The target is a PAS domain-containing protein from Rhodospirillales, possibly a single domain of it.

Target sequence: MADRPYRDFERADQAQTDKARLLFEYWLRLKRNGRPGPRTAFDPTEVPALLSSLLLGDIEADPFRVFFRLVGTKVAAFSRLDFSGRYLDALDYKGRDSIEWLECYRTLHATQIGIIGVNRVTWPDEAPMEYEFALLPLERDGDPAGSFIAIEVYDQLDPHLIEEMPEVRVFPNG

Starting binder sequence: MTKEEFKKKLLIIADNAKNVEDALDDIKVYVTFFIIINDSDDVEVLRKLYDEIYEKFGDNDDKTKEELKEFIKEL

All structures and binding effects here are computed rather than measured, so they may be mistaken.

The first trial makes the replacements Lys9Met, Ile12Leu and Ile37Glu in the binder, and predicted affinity falls sharply. In helix 1, Met9 still meets target Thr45 but cannot keep lysine's salt bridge to target Asp43, and Leu12 leaves target Pro48. In helix 2, Glu37 pairs with target Arg39 but gives up the neighbouring Thr40. The binder shifts, and the new salt bridge apparently cannot make up for the losses. The starting design remains the reference.

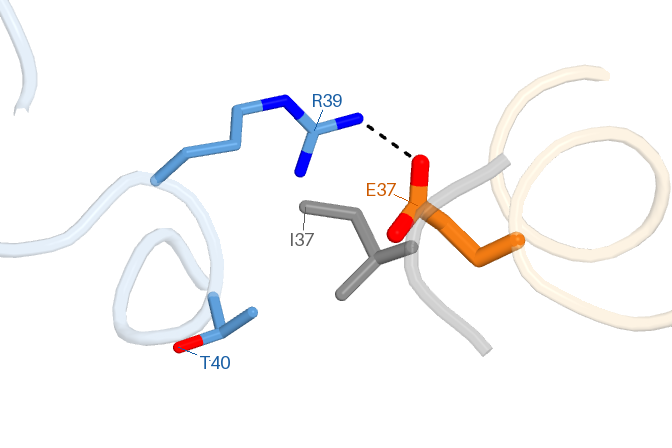
Ile37Glu beside target Arg39 and Thr40, with the old side chain gray, the new one orange and target residues blue. Here and below, any dashes link polar atoms that lie close in one sampled model; the text follows the consensus of the predictions, so the two can differ.

The second trial, Asp25Glu, Tyr30Trp and Phe33Asp, gives a much poorer predicted binder. Phe33 had rested among target Phe42, Pro44, Leu56 and Leu70, a nonpolar patch where a carboxylate would probably be costly to bury. The binder docks differently, with Asp33 against target Leu51 and Ser52, Trp30 on target Leu70, and Glu25 in a salt bridge with target Arg39.

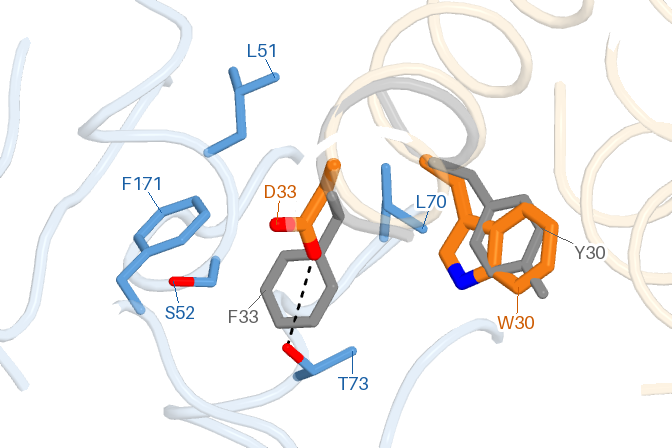
Phe33Asp and Tyr30Trp near target Leu51, Ser52 and Leu70, with the old binder laid onto the new pose.

With Ile12Leu, Lys18Arg and Phe33Tyr, the third trial is inferior by the score. Tyr33 keeps the ring's contacts and adds hydrogen bonds to the backbone of target Arg39 and Phe42. However, Leu12 trades target Pro48 for Thr45, and binder Ile37 loses target Thr40. Position 18, in a loop, stays clear of the target. The lost packing may outweigh the hydrogen bonds, though the tyrosine's own effect cannot be separated out.

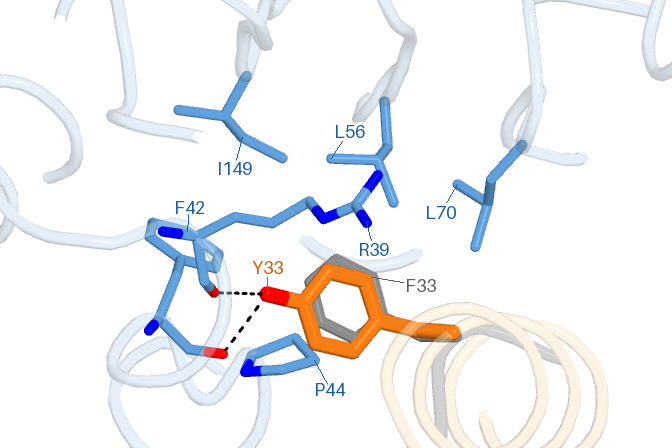
Phe33Tyr among target Arg39, Phe42, Pro44, Leu56 and Leu70.

The fourth trial combines Val29Ile, Ile37Val and Ser40Asn, and predicted affinity rises. Ile29, one methylene larger than valine, keeps target Leu51 and Leu70 and also reaches Ser52. The smaller Val37 retains target Arg39 but not Thr40, while Asn40 in helix 3 is outside the interface. Fuller packing at position 29 is a plausible explanation, although the replacements are tested only together. All three enter the new reference.

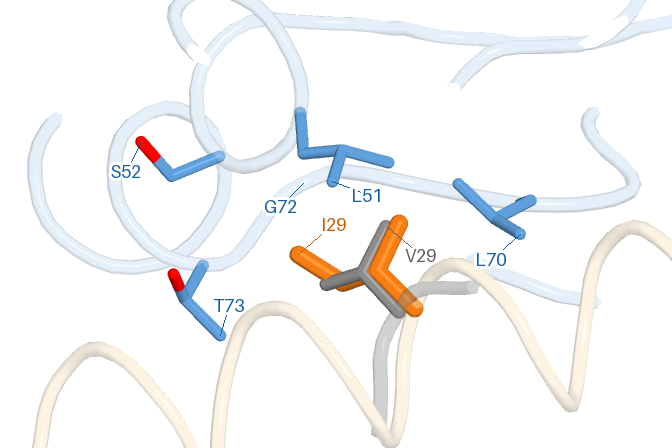
Val29Ile beside target Leu51, Ser52 and Leu70.

Ile13Ser, Asp26Tyr and Phe33Tyr, in the fifth trial, are predicted to be very harmful. The binder cannot be placed reliably, so only the old contacts offer clues. Serine removes much of the nonpolar surface that Ile13 laid against target Thr45 and Leu51, and a ring at position 26 may crowd that same leucine. Tyr33 was compatible with docking earlier, which casts more suspicion on the other two.

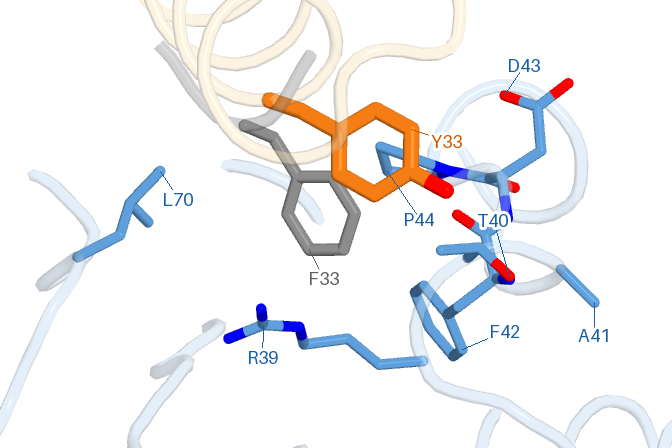
Phe33Tyr near target Arg39, Phe42, Pro44 and Leu70, with the variant laid onto the earlier design's pose.

The sixth trial brings Lys9Arg, Asp26Asn and Ile36Leu, and is far inferior by the score. Arg9 preserves the salt bridge with target Asp43 but lacks the hydrogen bond to Thr45 that lysine makes in this reference. Asn26 still touches target Leu51. Leu36 keeps target Arg69 and Leu70 but misses Leu56, suggesting that isoleucine's branching fits these strands better. Such modest changes only partly explain so large a drop.

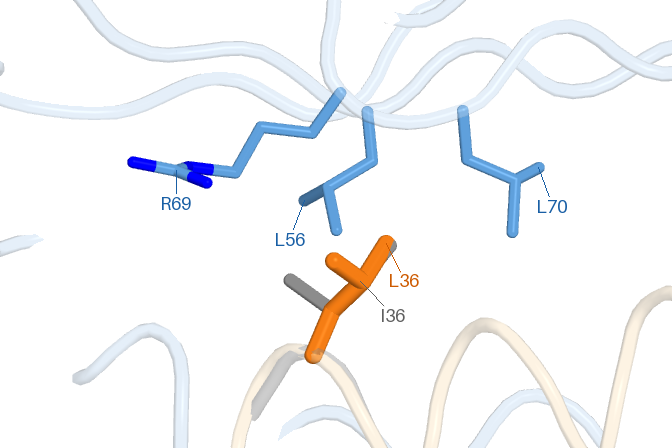
Ile36Leu at target Leu56, Arg69 and Leu70, with the old binder laid onto the new pose.

In the seventh trial, Ile13Leu, Asp26Phe and Thr32Phe send predicted affinity steeply down. Phe26 takes over the contact with target Leu51, which Leu13 loses, and Phe32 only grazes target Leu70, where threonine sat snugly. Binder Asp25 gains a hydrogen bond to target Thr73, but binder Ile12, Asn16 and Ile29 part from target Pro48, Ala49 and Leu70, respectively. The added rings may prop the surfaces apart.

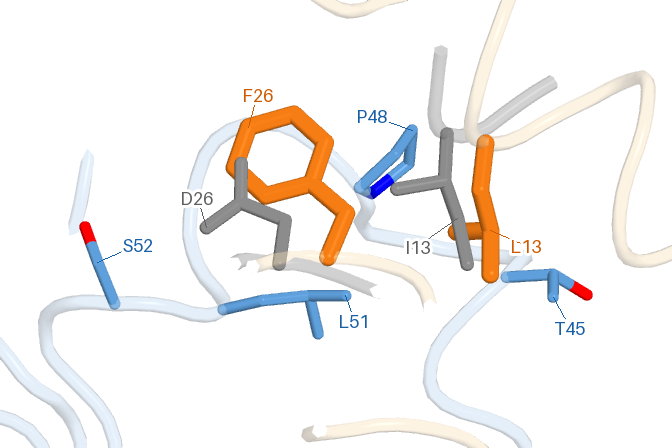
Ile13Leu and Asp26Phe near target Thr45, Pro48, Leu51 and Ser52.

The eighth trial, Lys9Asn, Ile12Leu and Tyr30Ile, yields a markedly poorer predicted binder. Short, neutral Asn9 loses both the salt bridge to target Asp43 and the hydrogen bond to Thr45. Ile30 keeps target Pro44 but exchanges Thr45 for Leu51. The binder moves, Leu12 and Ile13 lose hold of the target, and Asn16 leaves target Pro48. Helix 1 seems to have largely peeled away.

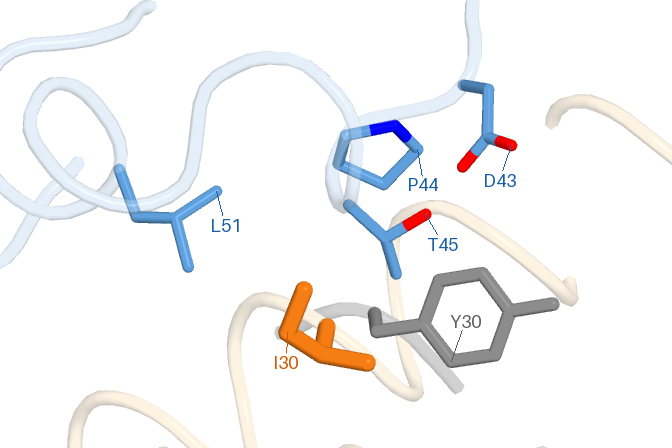
Tyr30Ile among target Asp43, Pro44, Thr45 and Leu51.

For the ninth trial the replacements are Ile13Glu, Asn16Tyr and Ile36Gly, and the result is greatly inferior by the score. No dependable docked arrangement emerges. Glu13 would bring charge to target Leu51, and Tyr16 would add bulk where asparagine met target Pro48 and Ala49. Gly36 removes the side chain covering target Leu56, Arg69 and Leu70, and may also weaken helix 2.

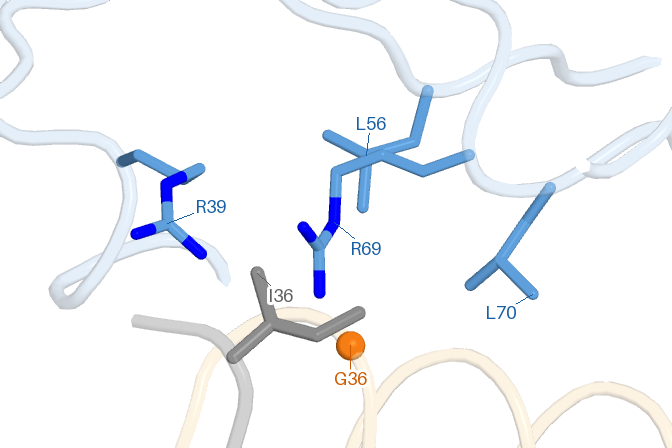
Ile36Gly opposite target Arg39, Leu56, Arg69 and Leu70.

Asp25Asn, Asn38His and Glu44Arg make the tenth trial a better predicted binder. Asn25 keeps the contact with target Thr73 without the charge, and His38 reaches target Thr40, which asparagine did not engage. Arg44 in helix 3 lies off the interface. Extending the contact at the end of helix 2 may help, even as binder Lys9 loses its hydrogen bond to target Thr45. This design becomes the reference.

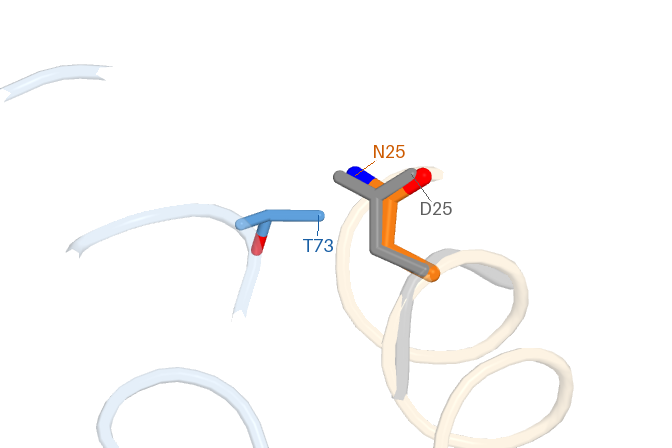
Asp25Asn next to target Thr73.

Predicted affinity falls in the eleventh trial, with Ile13Leu, Thr32Lys and His38Phe. Leu13 keeps target Thr45 and Leu51 and adds Pro48, and Phe38 still meets target Thr40. Lys32, however, merely brushes target Leu70, while binder Asn16 and Ile29 lose target Ala49 and Ser52, respectively. As with phenylalanine, a larger side chain at position 32 seems to fit less well than threonine.

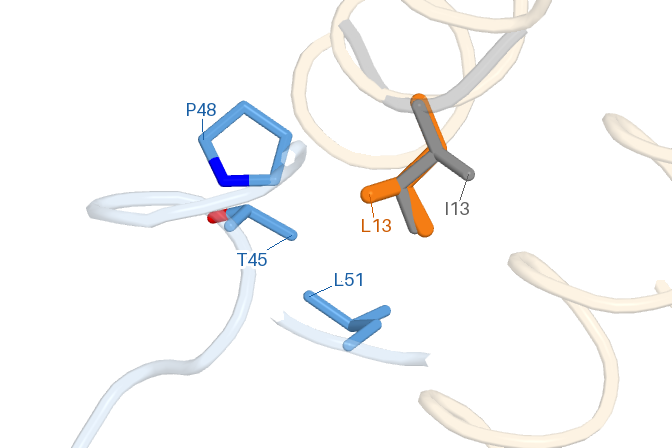
Ile13Leu beside target Thr45, Pro48 and Leu51.

The twelfth trial, Asn25Gln, Ile29Asp and Phe33Met, is predicted to be severely harmful. The modelled placement is too uncertain to read new contacts. Asp29 would put a charge between target Leu51 and Leu70, while Met33 removes the ring from the adjoining nonpolar patch. Both seem likelier causes than the longer amide near target Thr73.

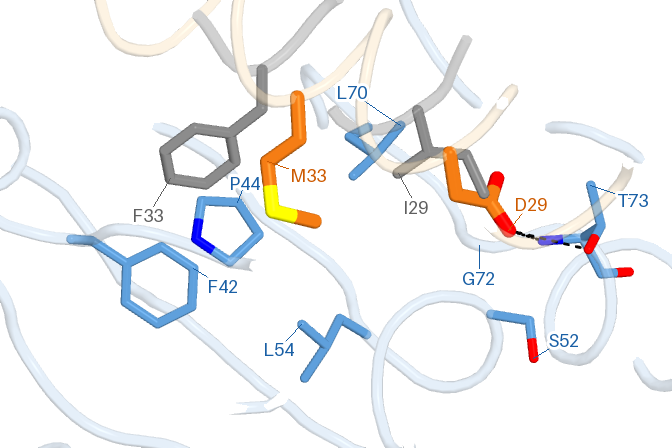
Ile29Asp and Phe33Met near target Phe42, Pro44, Ser52 and Leu70.

Asn16His, Phe33Met and Ile36Asn give a far poorer predicted binder in the thirteenth trial. Met33 reaches the same target residues as phenylalanine, but polar Asn36 abandons target Leu56 and Leu70 and only skims Arg39 and Arg69. His16 keeps target Pro48 without Ala49. Binder Ile29 and His38 also lose target Ser52 and Thr40, respectively, though Lys9 regains its hydrogen bond. The missing hydrophobic cover at position 36 probably contributes.

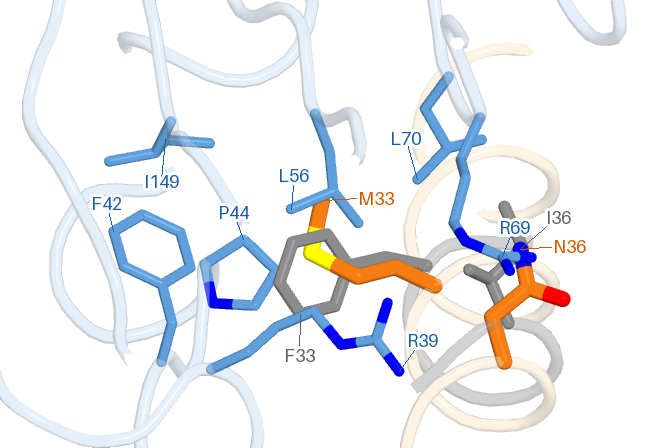
Phe33Met and Ile36Asn against target Phe42, Pro44, Leu56, Arg69 and Leu70.

The fourteenth trial, Lys18Gly, Asp39Gly and Val43Ala, is superior by the score. None of these binder positions engages the target before or after, so the contacts do not explain the gain. Glycines may ease the turns in the two loops, and alanine generally suits a helix, here helix 3, better than valine. All three are carried into the reference.

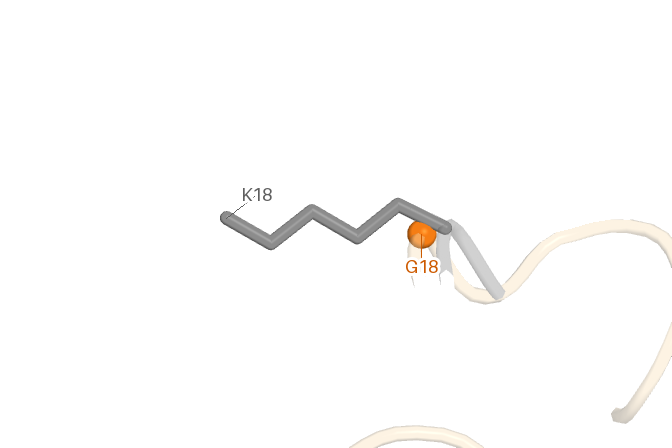
Lys18Gly, with no target residue close enough to be drawn.

With Asp26Val, Tyr30His and Phe33Ile in the fifteenth trial, predicted affinity drops heavily. The binder finds no trustworthy position on the target. Val26 alters the contact with target Leu51, His30 offers target Pro44 and Thr45 a smaller ring, and Ile33 probably cannot span the nonpolar patch as phenylalanine does.

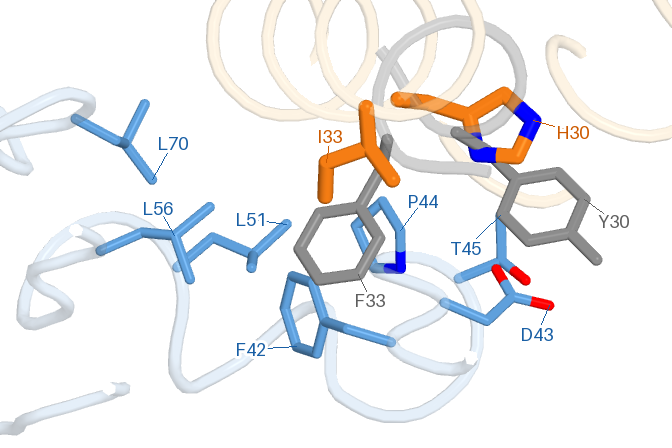
Tyr30His and Phe33Ile near target Phe42, Pro44, Thr45, Leu56 and Leu70.

The best design is therefore that of the fourteenth trial, which also carries the replacements from the fourth and tenth. It is a far better predicted binder than the start, and its interface is modelled with confidence.

Final binder sequence: MTKEEFKKKLLIIADNAGNVEDALNDIKIYVTFFIIVHGNDDARVLRKLYDEIYEKFGDNDDKTKEELKEFIKEL

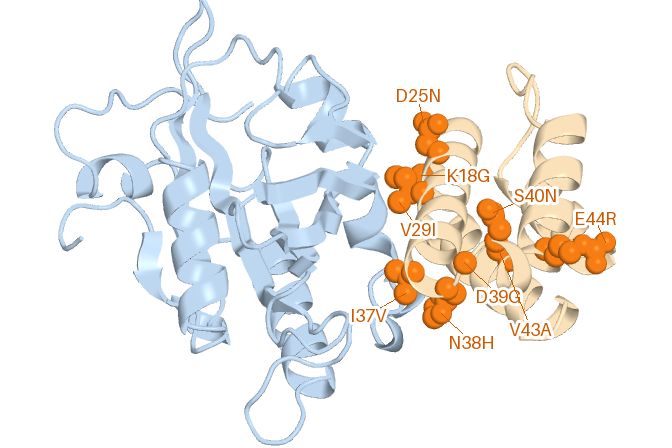
The final complex, with the target pale blue, the binder pale orange and side chains that differ from the start as orange spheres.

Since every trial changes several residues, individual preferences remain inferences. The predictions favor a hydrophobic face on binder helix 2: Phe33 among target Phe42, Pro44, Leu56 and Leu70, Ile29 between target Leu51 and Leu70, and Ile36 on target Leu56, Arg69 and Leu70. Around it, they favor compact Thr32 and Asp26, the ring of Tyr30 over target Pro44 and Thr45, and Val37 and His38 at target Thr40, with the valine also meeting Arg39. In helix 1, they favor positively charged Lys9 opposite target Asp43, and Ile12, Ile13 and Asn16 along the target helix from Thr45 to Leu51.

They disfavor charged or small polar side chains at binder positions 13, 29, 33 and 36, added bulk at 16, 26 and 32, leucine at 12, and new polar bonds gained at the expense of packing. The designs that advance leave Phe33, Ile36 and the helix 1 contact residues in place, with modest changes around them and in the loops.